# Nanobody Variants Against a 30 kDa Subunit Domain of NADH:Ubiquinone Oxidoreductase

The target is the NADH:ubiquinone oxidoreductase 30 kDa subunit domain-containing protein from the TACK group of archaea.

Target sequence: MGREEEVVEAVRGALGPKLLEGSIAKPGRVVLRVERGAHREAIKALRGRFGELHLFSIVGADLGDRLELTYNLWLYGPRLHVMLKVGIPIEKPEVETITDIVPGSTLYEREVYEMLGVVFKGHPNLRRLFLPEDWPEGVYPLRKGAKLEGVA

Starting nanobody, numbered sequentially along the chain: QVQLQESGGGLVQAGGSLRLSCAASGRTDGLLAMGWFRQAPGKEREFVATIIWLSGSTYYTDSVKGRFTISRDNAKNTVYLQMNSLKPDDTAVYYCAATRRIFANGMIPGKVDYWGQGTQVTVSS

A model of the two together, with the target as the first chain:
């Protein structure tokens, strides 16, 4: 039984239609694209089925038609990497926080907030992290078409 | 690369039965699901049935539930579609499909990675 296939099927079983796409990118790497909000259920299901996991990054990207977050998880039991992807509308860039279930996500979510303007609903202290104090509010450096003229 | 070879199509009277087979060959490791789609003349290709390789879970379109059964033989990398109580509306080219990507109900035509060449099923009244 393939460990990667087992991971995909566990999330498919837990999420049903909220799993938008599951695949094995290469040996040891599973990619799961889920409905916004369902990333919380996916993380709980993975932990419940496979034990301890580690979130080692949250990567945000502006794809033009949407923002995309990738939650990079290491599953210690099966010893594999899960890339858990969530699409977020540009015009209302909000997503539920995972800080209540993965406390180590706190600073990753703040980084995404300041770089892309994603609001993590329920985050206990959502504020800028790395940008200078005089950085203009509402200017998100990783957005396509970011206007940086006032940042001098 | 995966090659899919269908067999078992043909002409049958309404109420009759046919069994389709699809053998997968090549790089079959990492396939997540196999299944069947069909395309009637003048219509778009539609989902019929899928079987999830690891769990054995099966999914069917509503119009075939209770009449069609999908099954697998993992040792032969083969899936079968047992079609009972056939109706003229089941007339179509039936395509075997396989994917390394999976969705809530198994497969979506635009996301199928491998297609067979198709086998004609014709149900006469």
């Amino acid at each position: 039984m393939g460990r990667e296939e087992e991971v995909v099927e566990a999330v498919r079983g837990a999420l049903g239609p909220k799993l938008l796409e599951g695949s094995i990118a290469k040996p040891g790497r599973v990619v799961l694209r889920v409905e916004r909000g369902a990333h919380r259920e996916a993380i709980k299901a993975l932990r419940g089925r496979f034990g301890e996991l580690h979130l080692f990054s949250i990567v945000g990207a502006d794809l033009g038609d949407r923002l995309e977050l990738t939650y990079n998880l290491w599953l210690y039991g099966p010893r594999l990497h899960v890339m858990l992807k969530v699409g977020i509308p540009i015009e209302k860039p909000e997503v539920e926080t995972i800080t209540d279930i993965v406390p180590g996500s706190t600073l990753y979510e703040r980084e995404v907030y300041e770089m892309l303007g994603v609001v993590f609903k329920g985050h206990p202290n959502l504020r800028r992290l790395f940008l200078p104090e005089d950085w203009p509010e509402g200017v998100y450096p990783l957005r396509k078409g970011a206007k940086l003229e006032g940042v001098a | 690369q995966v090659q899919l070879q269908e067999s078992g199509g043909g002409l049958v009277q309404a109420g009759g039965s046919l069994r389709l087979s699809c053998a997968a060959s090549g790089r079959t490791d990492g396939l997540l699901a196999m299944g069947w789609f069909r395309q009637a003349p003048g219509k778009e290709r539609e989902f019929v049935a899928t079987i999830i390789w690891l769990s054995g879970s099966t999914y069917y379109t509503d119009s075939v539930k209770g009449r069609f059964t999908i099954s697998r033989d993992n040792a032969k990398n083969t899936v079968y579609l047992q079609m009972n109580s056939l109706k003229p509306d089941d007339t179509a080219v039936y395509y075997c499909a396989a994917t390394r990507r999976i969705f809530a109900n198994g497969m979506i035509p635009g996301k199928v990675d491998y297609w067979g060449q198709g086998t004609q099923v014709t149900v006469s009244s």

The structures and outcomes below were all computed by models; none was measured in an experiment.

1. The first variant carried two mutations, Y59H in CDR2 and R101K in CDR3. The prediction showed no clear change, so the starting sequence stayed the working design. Neither the old nor the new side chains could be given dependable contacts, because the model settled on no trustworthy placement for either complex. R101K kept the positive charge and Y59H replaced one aromatic ring with another, but the contacts cannot say why the result was flat.

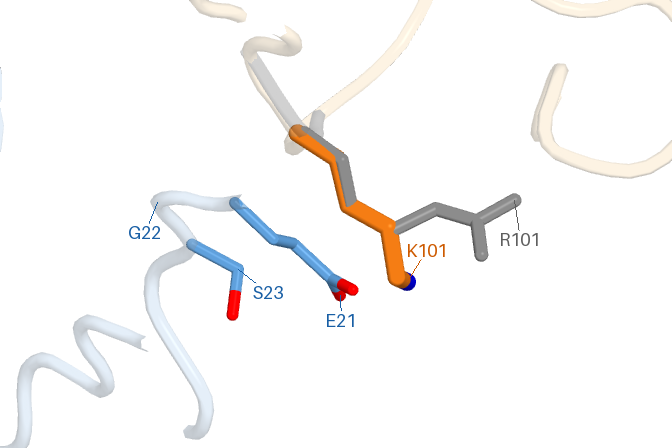
Close-up of R101K, with the old side chain in gray, the new one in orange and the target's E21, G22 and S23 in blue. Only one of the repeated predictions is pictured each time, with dashes for its possible hydrogen bonds; the discussion ignores those that don't recur across predictions.

2. The next variant paired R101H with I102V, neighbors in CDR3. It came out ahead in the prediction and became the working design. The starting pose was too uncertain for a comparison of contacts, but the new one was readable. The binder's H101 hydrogen-bonded to the target's E21 and rested against S23. V102 lay against R12 and G22, and its backbone hydrogen-bonded to the backbone of G22. The polar ring of histidine plausibly suited this polar stretch of strand, though the two mutations cannot be credited separately.

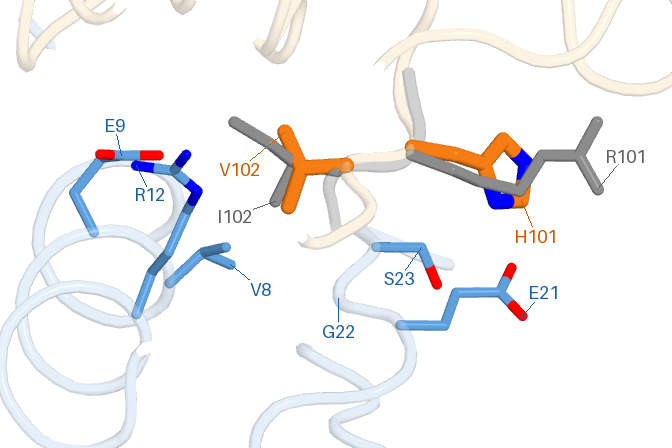
Close-up of R101H and I102V beside the target's V8, E9, R12, E21, G22 and S23.

3. L54N in CDR2 was combined with F103M in CDR3. This variant came out behind in the prediction, and the working design was kept. Before the change, L54 sat against the target's M1, E5 and E9, while F103 lay against E21. Afterward, neither new residue had a contact that could be relied on. L54N put a polar group where a greasy one had been, which may have weakened the hold on M1, but the share owed to F103M is unknown.

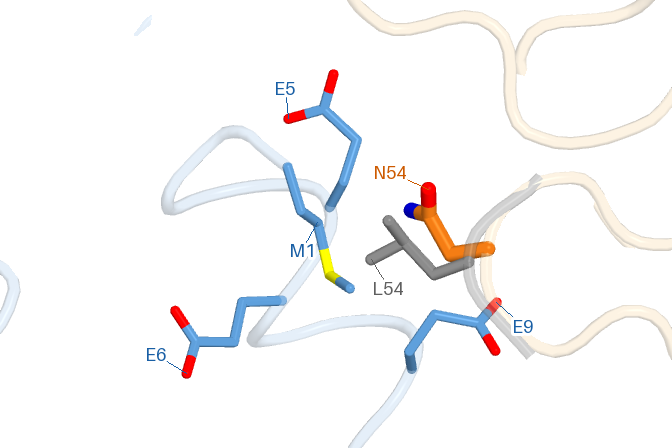
Close-up of L54N beside the target's M1, E5, E6 and E9.

4. Two CDR3 mutations, V102I and K111L, were tried together. The variant was predicted to destabilize the complex by a large margin, so the working design did not change. V102 had touched R12 and G22 and shared a backbone-to-backbone hydrogen bond with G22; K111 had formed a salt bridge with E21. No dependable contact remained at either position. Leucine has no charge with which to answer E21, a likely part of the loss, although V102I may have contributed too.

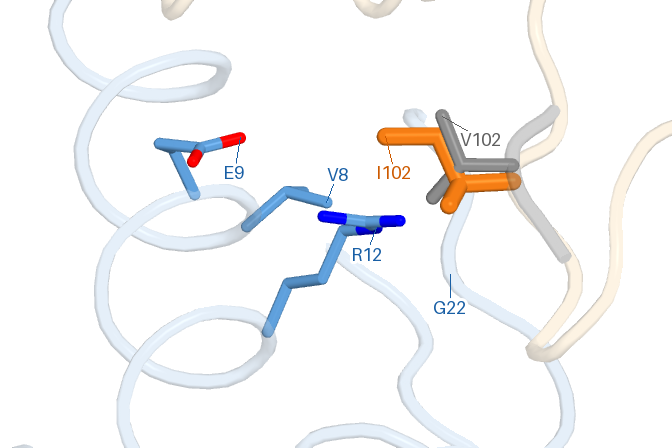
Close-up of V102I beside the target's V8, E9, R12 and G22.

5. V102M was tested alone. It came out behind in the prediction, and V102 was retained in the working design. The valine's contacts with R12 and G22, and its backbone hydrogen bond to G22, gave way to a placement the model could not fix with confidence. Methionine is longer than valine, so crowding against the target is a reasonable inference.

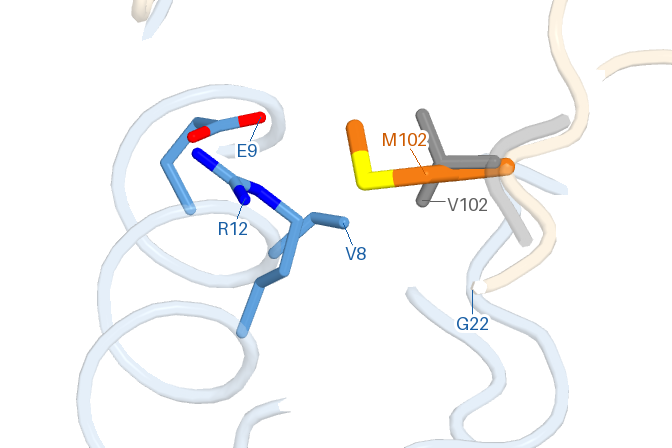
Close-up of V102M beside the target's V8, E9, R12 and G22.

6. I52T changed a CDR2 residue. The prediction was about level with the working design, which was left as it was. I52 had lain against the target's E9 and R12, whereas T52 only grazed them. The binder's Y59 also lost its hydrogen bond to R12. The smaller, more polar threonine would be expected to give up some contact, yet these losses carried no visible penalty, and the contacts do not explain why.

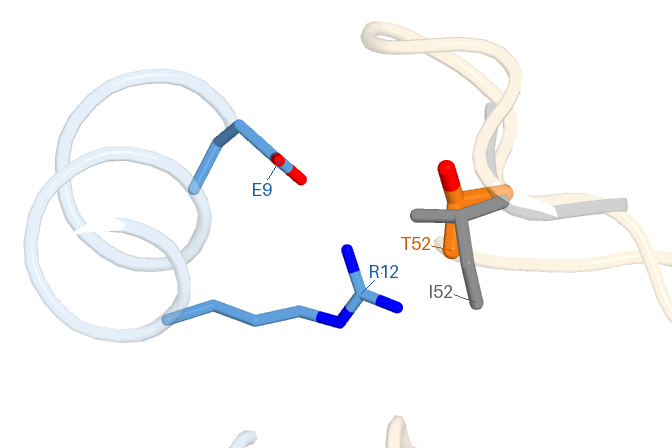
Close-up of I52T beside the target's E9 and R12.

7. A104P and P109E were introduced together in CDR3. The variant was predicted to stabilize the complex by a large margin, and it became the working design. A104 had touched the target's P17; P104 touched both P17 and L20. Position 109 had no steady contact with the target before or after. Elsewhere, the binder's S57 gained a hydrogen bond to R12. Proline's larger nonpolar surface may have helped at this greasy patch, but P109E was never separated from it, so the gain belongs to the pair.

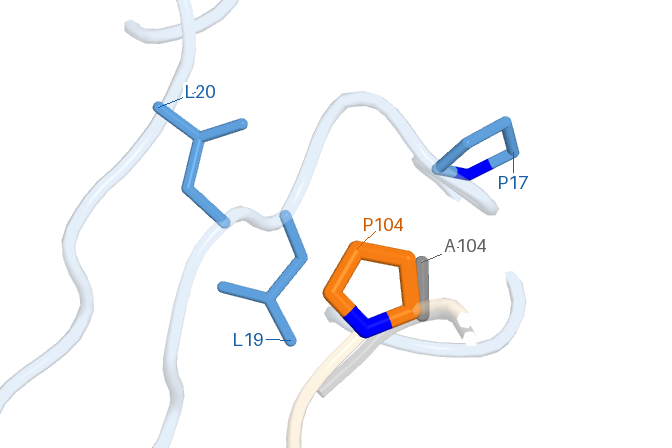
Close-up of A104P beside the target's P17, L19 and L20.

8. H101Q and F103I altered two nearby CDR3 positions. The result fell far behind in the prediction, and neither mutation was carried forward. H101 had hydrogen-bonded to E21 and rested on S23, and F103 had covered part of E21. The variant had no reliable contacts at either site. Both mutations removed an aromatic ring, which may be what the strand missed, but their effects cannot be divided.

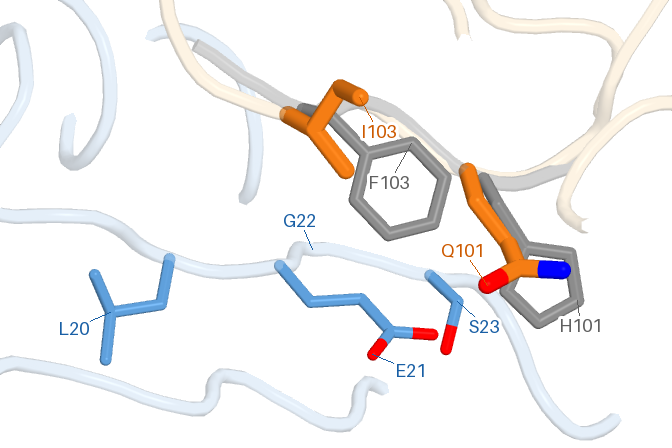
Close-up of H101Q and F103I beside the target's L20, E21, G22 and S23.

9. L54P in CDR2 joined F103T in CDR3. The pair was predicted to destabilize the complex strongly, and the working design stood. P54 still found neighbors, touching M1, E5 and E9 where L54 had touched E6 and E9. T103, by contrast, only skimmed L20 after F103 had lain against E21. K111 gained contact with E21, while I52 lost its contact with R12. Threonine's small side chain probably could not cover what phenylalanine had, though L54P may also have done harm.

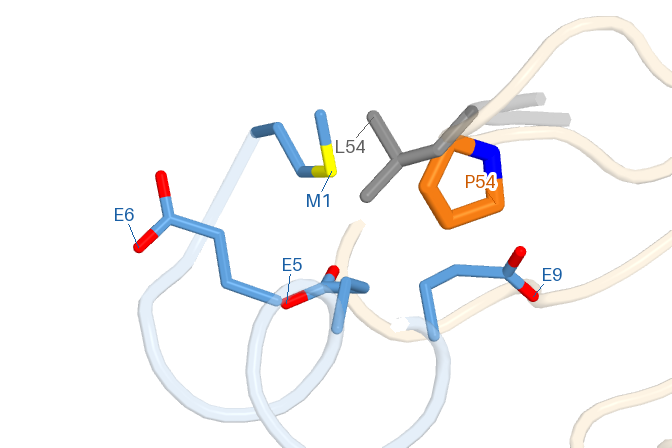
Close-up of L54P beside the target's M1, E5, E6 and E9.

10. S57Q in CDR2 was paired with P104V in CDR3. The variant came out far behind in the prediction and was not adopted. Q57 kept the hydrogen bond to R12 that S57 had made. V104 kept P17 but lost L20. That lost contact is the clearest difference at the two sites, yet it looks small beside so large a drop, and the contacts do not settle which mutation mattered more.

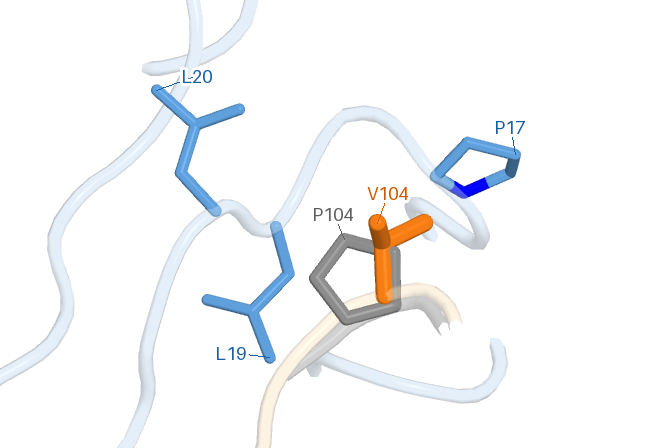
Close-up of P104V beside the target's P17, L19 and L20.

11. S57N in CDR2 and R100N in CDR3 came next. Together they were predicted to destabilize the complex by a wide margin, so both original residues stayed. N57 merely brushed R12, where S57 had hydrogen-bonded to it. N100 preserved the backbone-to-backbone hydrogen bond with the target's I24. The weakened link to R12 may have contributed, but the loss of arginine's positive charge at 100 cannot be ruled out.

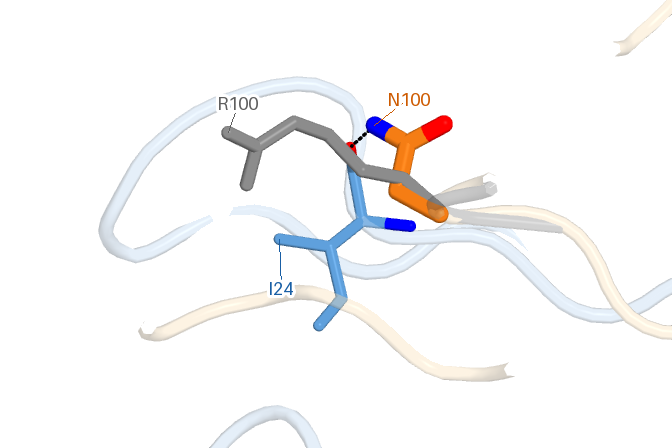
Close-up of R100N beside the target's I24.

12. G30D and L32N changed two CDR1 positions. This variant fell far behind in the prediction, and the working design was unchanged. The backbone of G30 had hydrogen-bonded to E5, and L32 had nestled against E5, V8, S23 and I24. None of these contacts could be placed with confidence afterward. A polar asparagine is a poor match for V8 and I24, a plausible reason for part of the loss, with G30D's share still open.

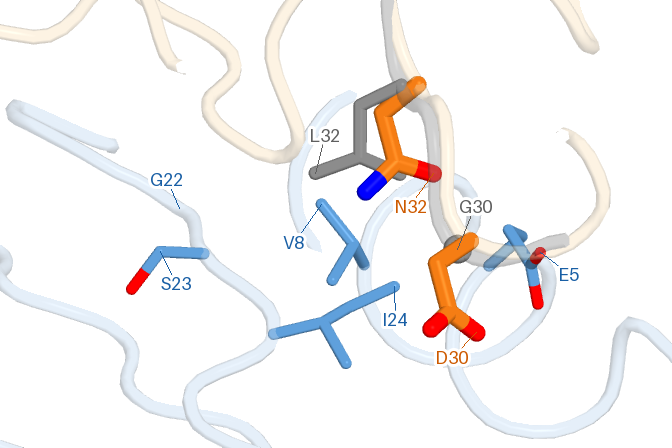
Close-up of G30D and L32N, laid onto the earlier design's pose, beside the target's E5, V8, G22, S23 and I24.

13. G30D was then tested by itself. It came out behind in the prediction, and G30 remained. The backbone hydrogen bond to E5 disappeared, leaving D30 with only faint contact with E5 and I24. Other links went too: L32 with S23, L54 with E6, and the S57 hydrogen bond to R12. Glycine has no side chain, so the likely problem was the room that a larger residue needed.

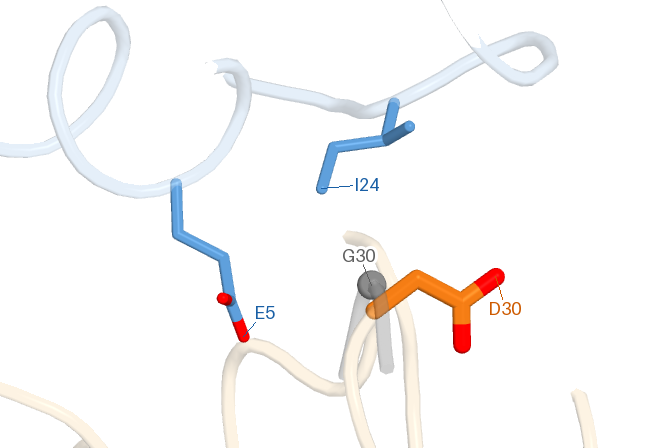
Close-up of G30D beside the target's E5 and I24.

14. L54G in CDR2 accompanied P104S in CDR3. The prediction put this variant far behind, and the working design held. G54 made only slight contact with M1 and E9, where L54 had lain against E6 and E9. S104 kept P17 but not L20, and S57 lost its hydrogen bond to R12. Both mutations removed nonpolar surface, a sensible explanation for the pair as a whole.

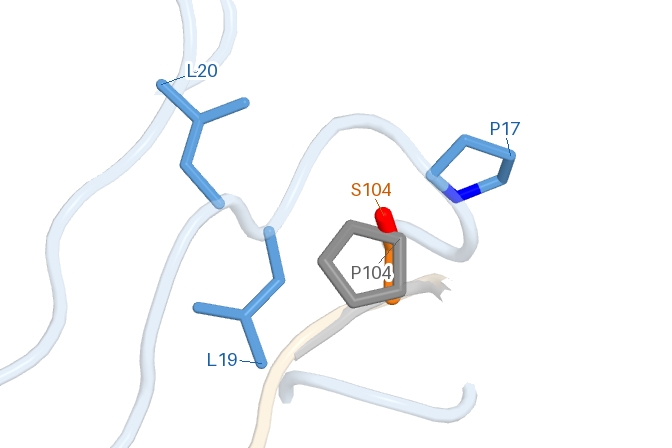
Close-up of P104S beside the target's P17, L19 and L20.

15. R100D and F103S were made together in CDR3. They were predicted to destabilize the complex strongly, and neither was kept. R100 had shared a backbone-to-backbone hydrogen bond with I24, and F103 had rested on E21; the variant showed no dependable contact at either place. R100D reversed a charge close to an acidic stretch of the target, which may have hurt, but F103S also removed a large ring.

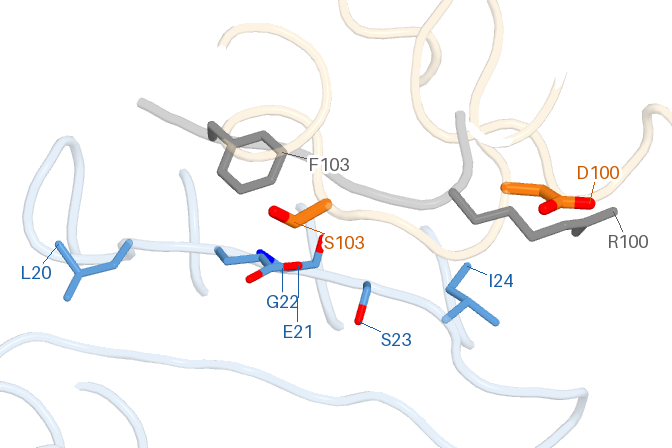
Close-up of R100D and F103S, laid onto the earlier design's pose, beside the target's L20, E21, G22, S23 and I24.

16. G30V was tried alone in CDR1. It came out far behind in the prediction, so glycine stayed. The backbone hydrogen bond to E5 was lost, and V30 only just reached I24. R100 gained a side-chain hydrogen bond to the backbone of I24, but I52 lost contact with R12 and S57 lost its hydrogen bond there. Valine is uncharged, so its failure again points to bulk as the likely problem.

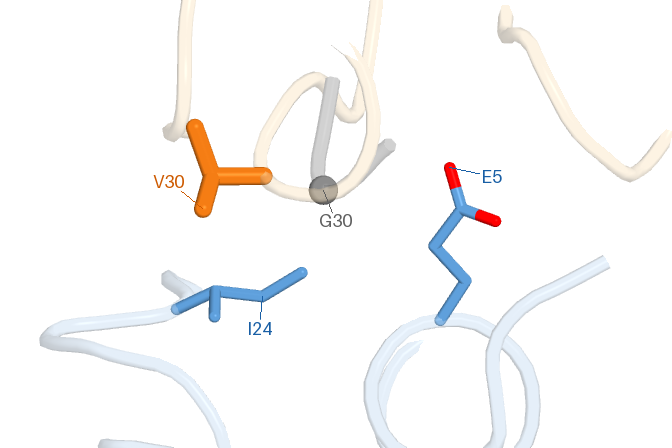
Close-up of G30V beside the target's E5 and I24.

17. S57D was a single mutation in CDR2. It came out ahead in the prediction and became the working design. S57 had held the target's R12 through a hydrogen bond; D57 formed a salt bridge with it. Pairing a negative side chain with a positive one is the natural explanation.

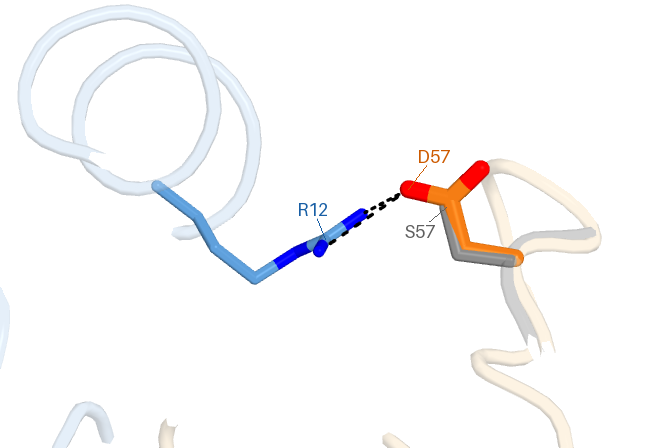
Close-up of S57D beside the target's R12.

18. H101L was tested alone in CDR3. It was predicted to destabilize the complex by a large margin, and H101 was retained. L101 still lay against E21 and S23, but the hydrogen bond to E21 was gone. L32 also lost its contacts with V8, S23 and I24. Leucine cannot replace histidine's polar interaction, which probably explains at least part of the fall.

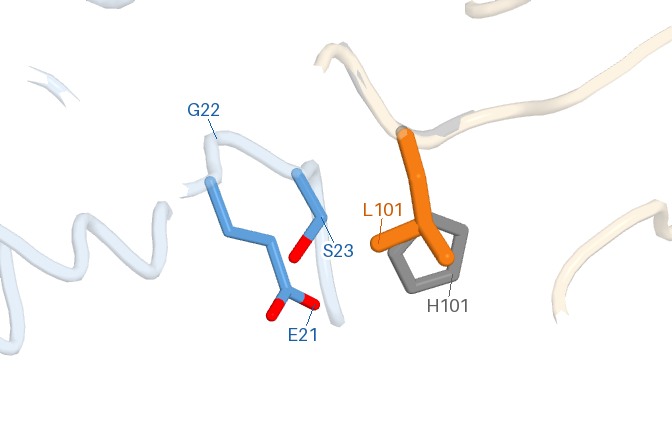
Close-up of H101L beside the target's E21, G22 and S23.

The S57D variant was therefore the overall best, predicted to be far better than the start. It carries S57D, R101H, I102V, A104P and P109E.

Final design: QVQLQESGGGLVQAGGSLRLSCAASGRTDGLLAMGWFRQAPGKEREFVATIIWLSGDTYYTDSVKGRFTISRDNAKNTVYLQMNSLKPDDTAVYYCAATRHVFPNGMIEGKVDYWGQGTQVTVSS

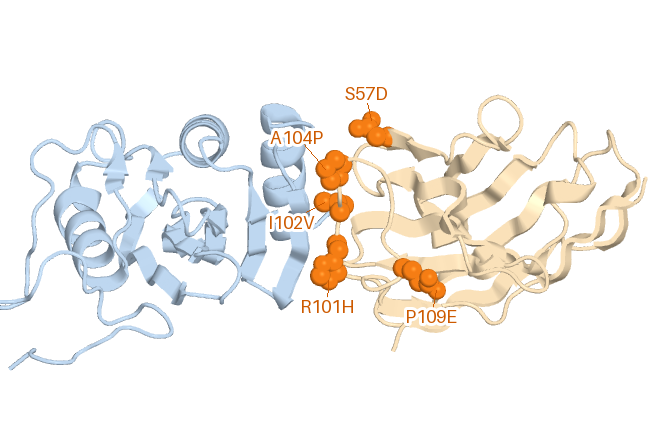
The whole final complex, with the target in pale blue, the binder in pale orange and the side chains that differ from the start as orange spheres.

## What this target wants from a binder

The predictions favor a binder that matches charge at the target's R12 and E21 and places nonpolar side chains between them and around them. Opposite R12, an acidic residue at binder position 57 is the best-supported choice, since S57D was tested alone. Opposite E21, H101 is favored for its hydrogen bond: leucine failed there by itself, and glutamine failed alongside another mutation. K111 adds a salt bridge to E21, though its only replacement was tested in a pair.

Two positions appear to need small residues. G30 should stay glycine, as both aspartate and valine lost ground when tested alone. V102 is favored over the longer methionine, and isoleucine also fared badly, though only in company.

Nonpolar contact matters elsewhere, with less certainty about each position. L32 suits V8 and I24, L54 suits the area around M1, and P104 reaches P17 and L20. F103 covers E21, and every replacement, greasy or polar, belonged to a losing pair. R100 is also best left alone, because both of its replacements were in losing pairs. Position 52 looks more forgiving, since I52T changed little.

The predictions advise against adding bulk at 30, giving up the polar group at 101, or trimming the nonpolar residues at 32, 54, 103 and 104. P109E came along with A104P and made no steady contact, so its own value remains unknown.